User: The target is Initiator Rep protein WH1 domain-containing protein, from Bacillota.

Target sequence: MVYVIIHENGQVEIRLNEDLATHLLGLKNHYTQHLLIDTTKLKSRYSILLYKLMRECDKDKGKSISILQGTPEEFKEWLGAPENYDYNRLKENILKKAVEEINLKIEDMDLEILQGRYGRKVVQVEIHNNWTVQRATQENKEYVESILTHDWLKGDSK

Starting binder: DSVEIDGDKLRVIVDIPFDLSSDDNEDDKENLKFIAENIMEHVAEMPQIRDVTLIFNFPKQPSSQIIRDLVSTVVTKWRQIIAARNQ

The predicted pose of the binder on its target:
């Protein structure tokens, strides 16, 4: 059963109901709910796709940094970018904007774009997720230590 | 934006930042479609959910064609979900 309500304030409401669901004993999946919450914050399909790709990288790794690596053409394929985009358009219109949106809106991601060149041509792209619980804790510890050590050590060590 | 689950009920409120009062921005239409499809894909992964309320907040009322396309996207996914549950 489907109801659509169009409100005067620019709100569109869609109500969906399954009238006879006799077999639905579903377990709540906190991972699925977390992904829905996060992806609902993202308003570009490129941001949503990049977010999902980065979560797949994090899922298989117990390390401090997760890295999504590929060629410019692979990134175009993965994100569904226009086929006629050169790397500069891919980077400026898609990658940078997606990374910026994710970093602004997703609390446990801190993405960085790195690129490898051969001559003037970019031949490799890496997206690094630098966020970890351990990194966040280490950065706080380093900040506190720098304040205390600076007062006692006198001078700048690097 | 909000996502609330209460038993078998899901309520999603989505703030859409695009002006879709006209039908002339293909990128914004593709983003709206993708947002709706993504929500419904997550609904498919939660078989306990029997009631879904989606609320899309637009800066201006969307065109009639945009509303029809949004509803069609959501309803098509919902019917696929229900069909899969009955297998």
């Amino acid at each position: 059963m489907v109801y659509v309500i169009i409100h005067e304030n620019g709100q569109v409401e869609i109500r969906l109901n399954e009238d006879l669901a006799t077999h639905l004993l579903g377990l709540k999946n906190h991972y699925t709910q977390h992904l829905l919450i996060d992806t609902t914050k993202l308003k570009s399909r490129y941001s949503i796709l990049l977010y999902k790709l980065m979560r797949e990288c994090d899922k298989d790794k117990g390390k401090s940094i997760s890295i999504l690596q590929g060629t410019p053409e692979e990134f175009k394929e993965w994100l569904g970018a226009p086929e006629n985009y050169d790397y500069n358009r891919l980077k400026e219109n898609i990658l940078k904007k997606a990374v910026e949106e994710i970093n602004l809106k997703i609390e446990d991601m801190d993405l960085e774009i790195l690129q490898g060149r051969y001559g003037r041509k970019v031949v490799q792209v890496e997206i690094h997720n630098n966020w970890t619980v351990q990194r966040a804790t280490q950065e706080n510890k380093e900040y506190v230590e720098s304040i205390l050590t600076h007062d006692w050590l006198k001078g700048d060590s690097k | 934006d909000s996502v609330e689950i209460d038993g078998d009920k899901l309520r999603v409120i989505v703030d859409i930042p695009f002006d879709l009062s006209s039908d002339d921005n293909e990128d914004d239409k593709e983003n709206l479609k993708f947002i709706a499809e993504n929500i419904m894909e997550h609904v498919a992964e939660m078989p306990q959910i029997r009631d879904v309320t989606l609320i899309f907040n637009f800066p201006k009322q969307p065109s009639s064609q945009i509303i029809r396309d949004l509803v069609s996207t959501v309803v098509t996914k919902w019917r696929q979900i229900i069909a899969a549950r009955n297998q």

Expert: All structures and binding effects here are computed predictions, not experimental measurements.

User: If we change the binder's glutamate 45 to leucine and isoleucine 82 to valine, should we expect improvement?

Expert: Yes, a large improvement is expected, and both edits carry forward. In the first helix, Leu45 gives up glutamate's hydrogen bond to the target's Thr32 but still rests against it, perhaps suiting its methyl group. In the second helix, Val82 keeps touching the target's Glu18. Neither edit can take sole credit.

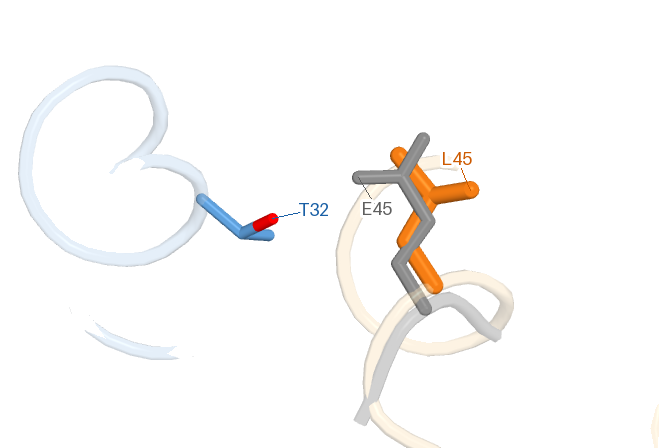
Glutamate 45 to leucine beside Thr32, with the old side chain gray, the new one orange and target residues blue. Dashes in these pictures mark polar contacts in a single prediction; some don't hold up in repeat predictions, and the text doesn't count them.

User: Would isoleucine 35 to aspartate impair recognition?

Expert: Yes, recognition is predicted to suffer greatly. Ile35, in the first helix, lies against the target's Lys43, while the mutant has no reliable modelled placement. This spot probably needs nonpolar contact with lysine's carbon chain more than an opposite charge.

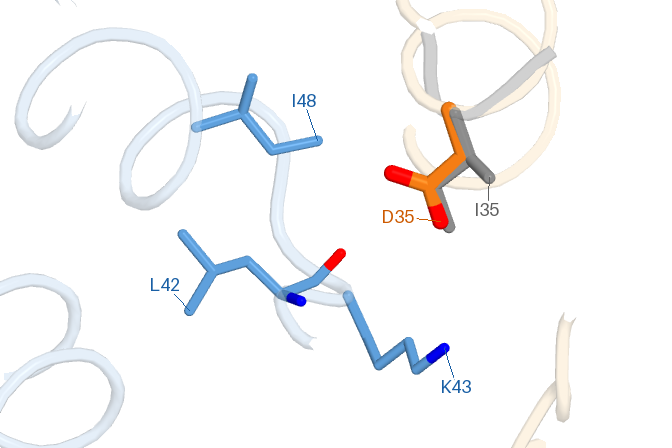
Isoleucine 35 to aspartate, overlaid on the earlier pose near the target's Leu42, Lys43 and Ile48.

User: Does arginine 50 to alanine gain or lose affinity against the best design so far?

Expert: It gains predicted affinity and is kept. This loop residue hydrogen-bonds backbone to backbone with the target's Glu18 before and after, so that bond needs no long side chain. The contacts leave the gain unexplained.

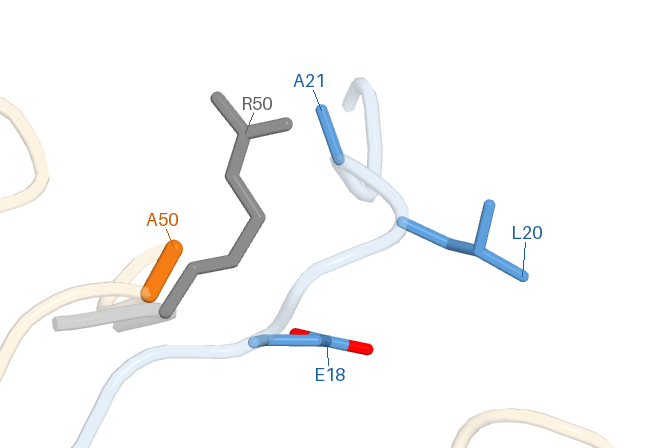
Arginine 50 to alanine near the target's Glu18, Leu20 and Ala21.

User: Does the isoleucine 13 to threonine mutant bind more tightly or more loosely?

Expert: Neither; it is predicted to bind about as well, and Ile13 stays. Both side chains, on the second strand, only graze the target's Thr40. The salt bridge from the binder's Glu30 to the target's Arg45 disappears without evident cost.

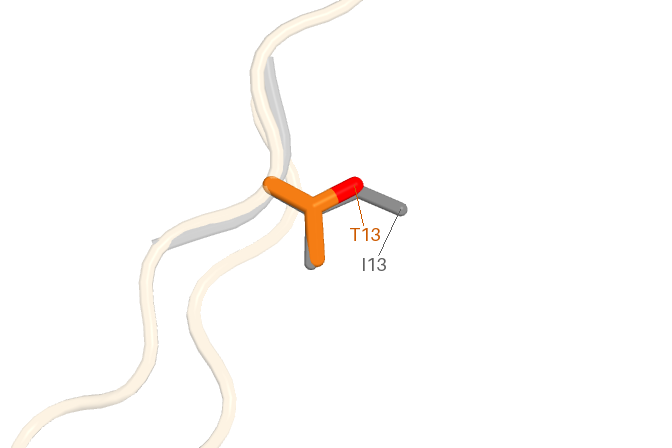
Isoleucine 13 to threonine, with no target residue near enough to draw.

User: Would valine 3 to phenylalanine hurt binding?

Expert: Yes, it's predicted to hurt badly. On the first strand, Phe3 keeps valine's contacts with the target's Leu36 and Ile37 and reaches Gln33 too. However, the binder's Leu10, Asn31 and Met46 lose touch with the target's Leu36, Ser44 and Thr32, respectively. The ring may push the surfaces apart.

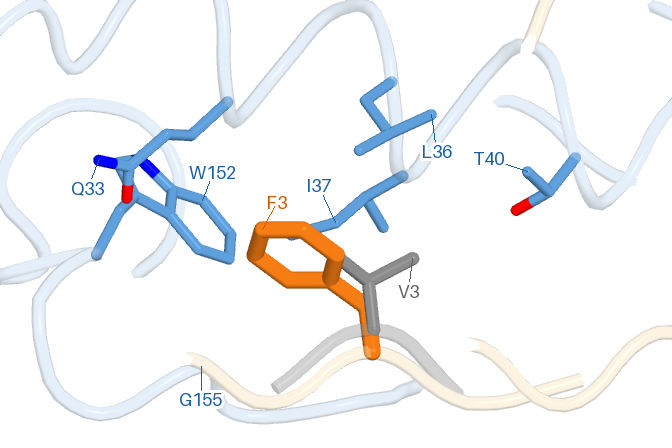
Valine 3 to phenylalanine among the target's Gln33, Leu36, Ile37 and Thr40.

User: Any benefit from glutamate 30 to tyrosine with glutamate 41 to lysine?

Expert: None; the pair is a large predicted liability. These first-helix glutamates form salt bridges with the target's Arg45 and Lys52, respectively. Tyr30 still leans on the arginine but lacks the charge, while Lys41 hardly reaches the lysine and may repel it.

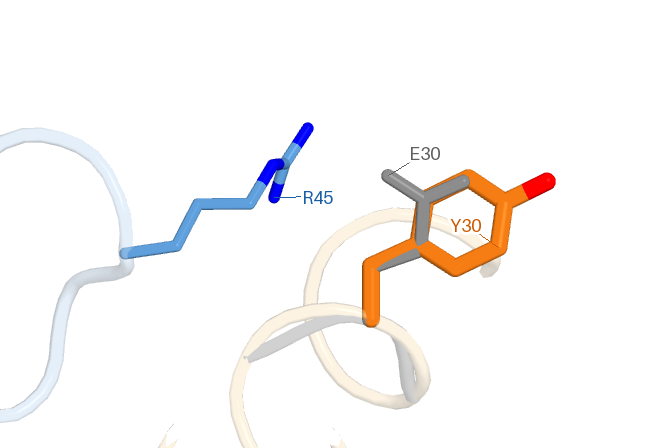
Glutamate 30 to tyrosine beside the target's Arg45.

User: Should we expect improvement from glutamate 41 to isoleucine with leucine 54 to glutamine?

Expert: No, expect a steep decline, with no dependable predicted complex. Isoleucine cannot make Glu41's salt bridge to the target's Lys52. Leu54, on the third strand, pairs its backbone with the target's Ile14, and a polar replacement might unsettle that strand. Either edit could be responsible.

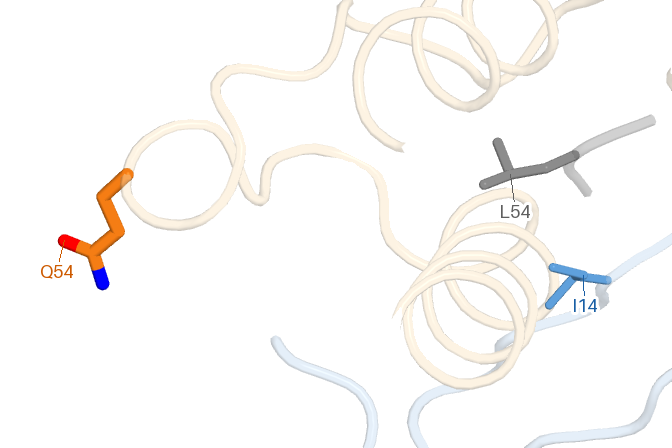
Leucine 54 to glutamine, overlaid on the earlier pose beside the target's Ile14.

User: Aspartate 1 to asparagine with phenylalanine 58 to leucine would impair recognition. True?

Expert: True, predicted recognition falls. At the binder's tip, Asn1 trades a salt bridge with the target's Lys43 for a hydrogen bond and leaves Thr40. On the third strand, Leu58 keeps the backbone bond to the target's Gly10 but loses the ring's fit against Gly10 and Val12. The binder's Ile67 also leaves that valine.

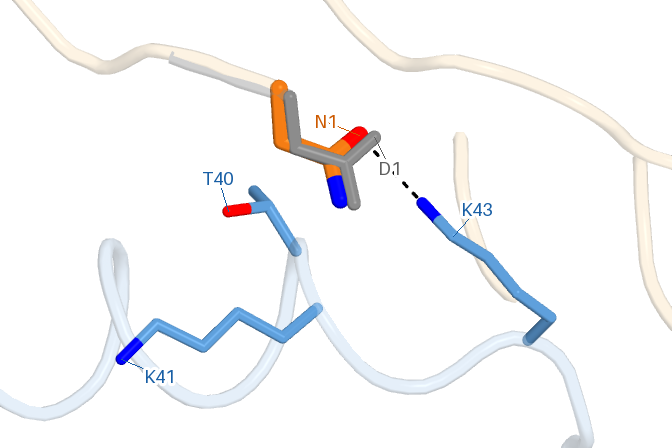
Aspartate 1 to asparagine near the target's Thr40, Lys41 and Lys43.

User: Does proline 17 to lysine gain or lose affinity?

Expert: It loses a great deal of predicted affinity. Pro17 nestles against the target's Lys43, whereas Lys17 finds no lasting partner, and the binder's Asp15 loses its backbone hydrogen bond to Lys43. Proline's rigidity may shape this loop, and another positive charge is probably unwelcome.

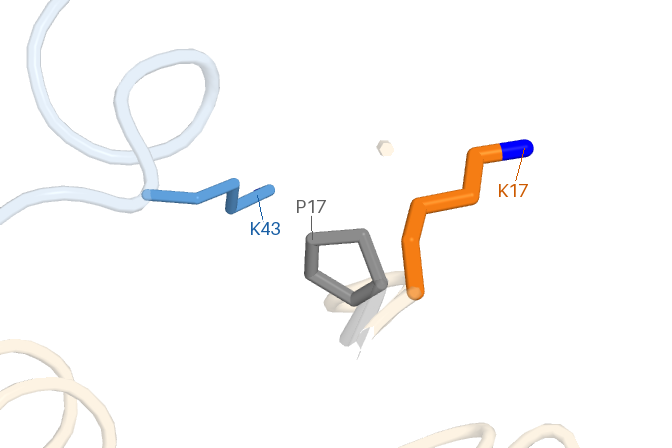
Proline 17 to lysine beside the target's Lys43.

User: Is binding tighter or looser with asparagine 31 to tryptophan and valine 52 to lysine?

Expert: Much looser in the predictions, which settle on no trustworthy pose. First-helix Asn31 touches the target's Ser44 and hydrogen-bonds to Arg45's backbone and side chain. Third-strand Val52 pairs with and lies against the target's Leu16. Bulk at the polar site or charge at the greasy one could explain the decline.

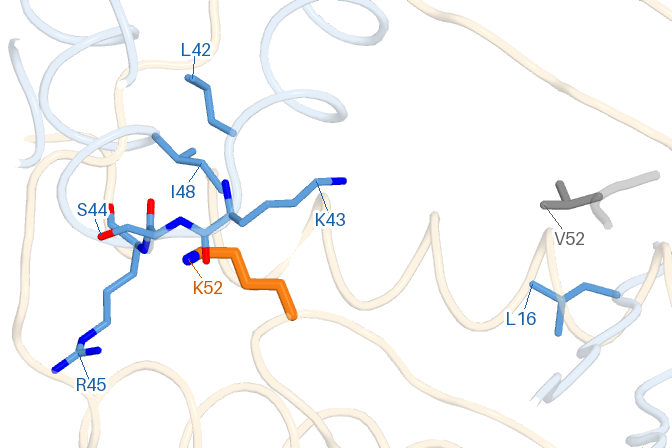
Valine 52 to lysine, overlaid on the earlier pose, with target residues including Leu16, Lys43 and Arg45.

User: Would asparagine 38 to glutamine with methionine 46 to tyrosine hurt?

Expert: Yes, considerable harm is predicted. First-helix Asn38 hydrogen-bonds to the target's Thr39 and Lys52, but the longer glutamine keeps only Lys52. In the following loop, Tyr46 retains contact with the target's Thr32 and adds a bond to Gln33's backbone. Yet the binder's Glu41 loses its salt bridge, and its Leu10 and Ile39 leave the target's Leu36, suggesting a shifted fit.

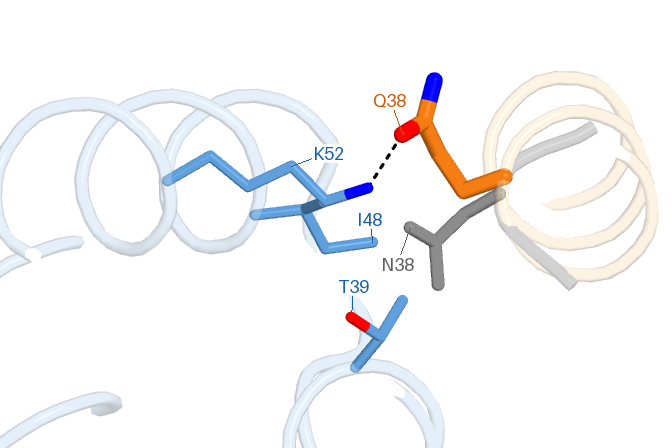
Asparagine 38 to glutamine near the target's Thr39, Ile48 and Lys52.

User: Any benefit from aspartate 15 to serine with leucine 45 to alanine?

Expert: No, predicted binding drops sharply. On the second strand, Ser15 keeps the backbone bond to the target's Lys43 but removes a nearby negative charge. Ala45 scarcely reaches the target's Thr32, which leucine covers. The binder's Glu30 also loses its salt bridge, so the cause is uncertain.

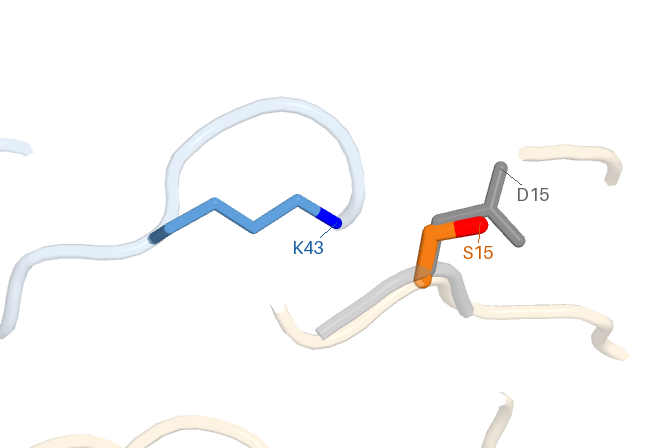
Aspartate 15 to serine beside the target's Lys43.

User: Should we expect improvement from valine 3 to tyrosine with alanine 50 to valine?

Expert: No, expect a large decline, and the modelled pose is unreliable. Val3 sits against the target's Leu36 and Ile37, where tyrosine may crowd the site as phenylalanine seems to. Valine's own effect on the backbone bond to the target's Glu18 is unknown.

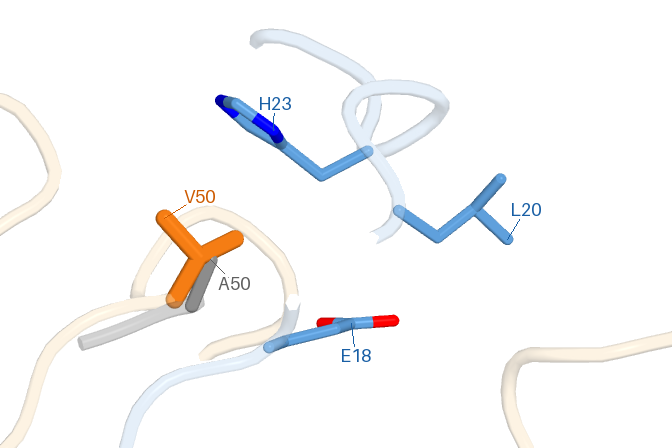
Alanine 50 to valine near the target's Glu18, Leu20 and His23.

User: Histidine 42 to arginine with isoleucine 67 to leucine would impair recognition. True?

Expert: True, according to the predictions. First-helix Arg42 still touches the target's Leu35 and Leu36, though charge probably suits them poorly. Second-helix Leu67 still touches the target's Ile6 and Val12, but the binder's Pro62 and Val71 lose the target's Val12 and Ile14, respectively, hinting at a looser fit.

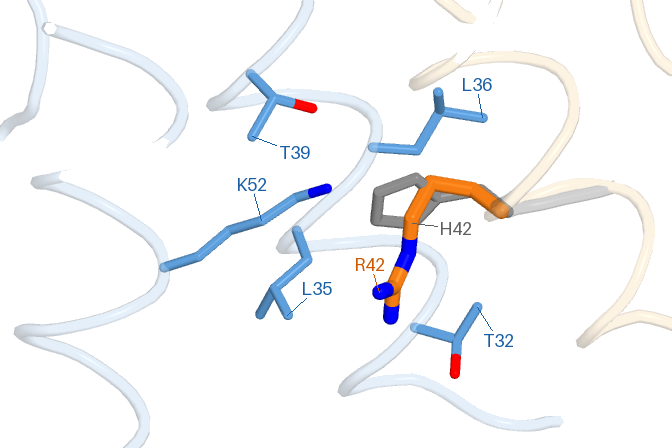
Histidine 42 to arginine amid the target's Thr32, Leu35, Leu36, Thr39 and Lys52.

User: Does phenylalanine 18 to methionine with valine 82 to methionine gain or lose affinity?

Expert: It loses predicted affinity. Loop residue 18 only brushes the target's Lys43 either way, and Met82 meets the target's Glu18 as valine does. These contacts don't explain the loss.

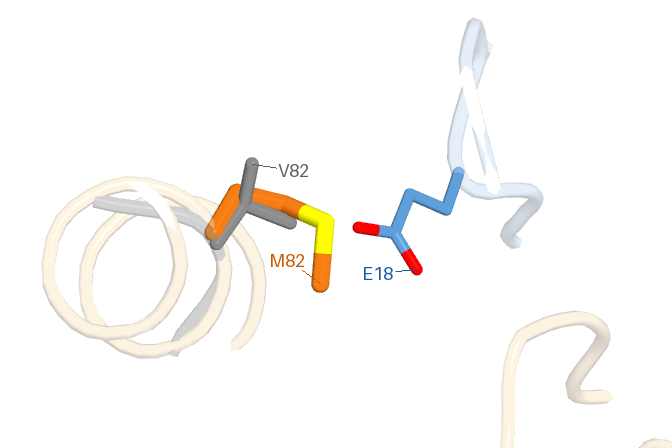
Valine 82 to methionine beside the target's Glu18.

User: Is binding tighter or looser with asparagine 38 to histidine?

Expert: Far looser, by prediction. His38 keeps the hydrogen bond to the target's Thr39 and presses against Thr39, Ile48 and Lys52, but no longer bonds to the lysine. Together with the glutamine mutant, this suggests that asparagine's compact amide is well shaped to bridge both partners.

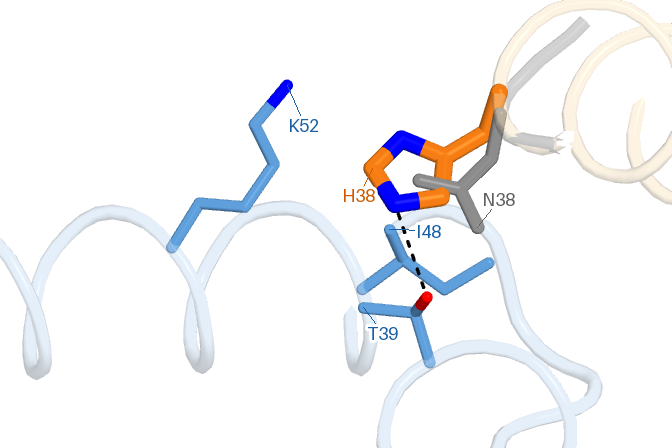
Asparagine 38 to histidine among the target's Thr39, Ile48 and Lys52.

User: Would isoleucine 35 to methionine with histidine 42 to phenylalanine hurt?

Expert: No, it's predicted to help, and both edits are kept. Met35 preserves nonpolar contact with the target's Lys43. Phe42 keeps the target's Leu35 and Leu36 and adds Thr32, although the binder's Met46 leaves that threonine. A greasier ring plausibly suits this patch, but the edits' contributions cannot be separated.

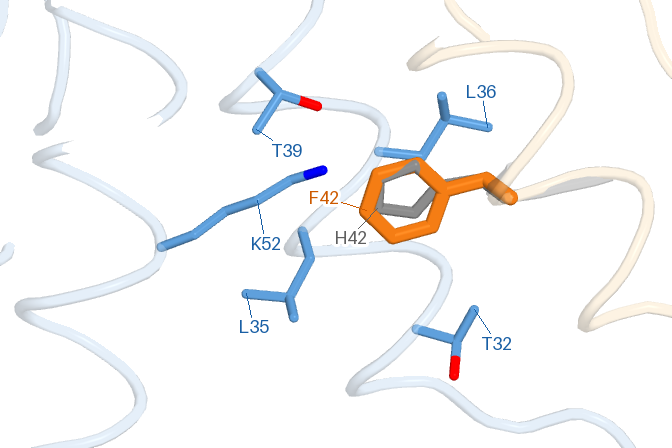
Histidine 42 to phenylalanine amid the target's Thr32, Leu35, Leu36, Thr39 and Lys52.

User: Which design is best overall?

Expert: That mutant, which differs from the start at Met35, Phe42, Leu45, Ala50 and Val82. It is predicted to bind far better, with a confidently modelled interface.

Final sequence: DSVEIDGDKLRVIVDIPFDLSSDDNEDDKENLKFMAENIMEFVALMPQIADVTLIFNFPKQPSSQIIRDLVSTVVTKWRQIVAARNQ

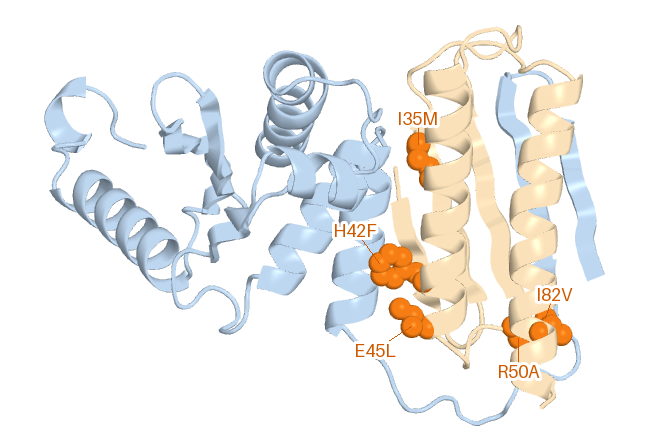
The final complex, with the target pale blue, the binder pale orange and the changed side chains as orange spheres.

User: What does this target want from a binder?

Expert: The predictions favor a strand, through binder Val52, Leu54, Phe56 and Phe58, that pairs backbones with the target's Gly10 to Leu16, with Ala50 adding a bond to the target's Glu18. Alongside, the binder's Ile67, Val71, Val74 and Trp78 cover that stretch's nonpolar side chains.

Against the target's Thr32, Leu35, Leu36 and Ile37, they favor fitted hydrophobic groups: a small Val3 and the larger Phe42 and Leu45. The target's Lys43 suits nonpolar Pro17 and Met35, with Asp1 supplying charge. Binder Asn31 and Asn38 provide compact hydrogen-bonding groups, and Glu41 complements the target's Lys52, though Asn31 and Glu41 change only in paired edits.

The predictions argue most clearly against an aromatic ring at binder position 3, lysine at 17, aspartate at 35 and larger side chains at 38. Extra contact is no advantage when it appears to displace neighbors or costs a well-placed hydrogen bond.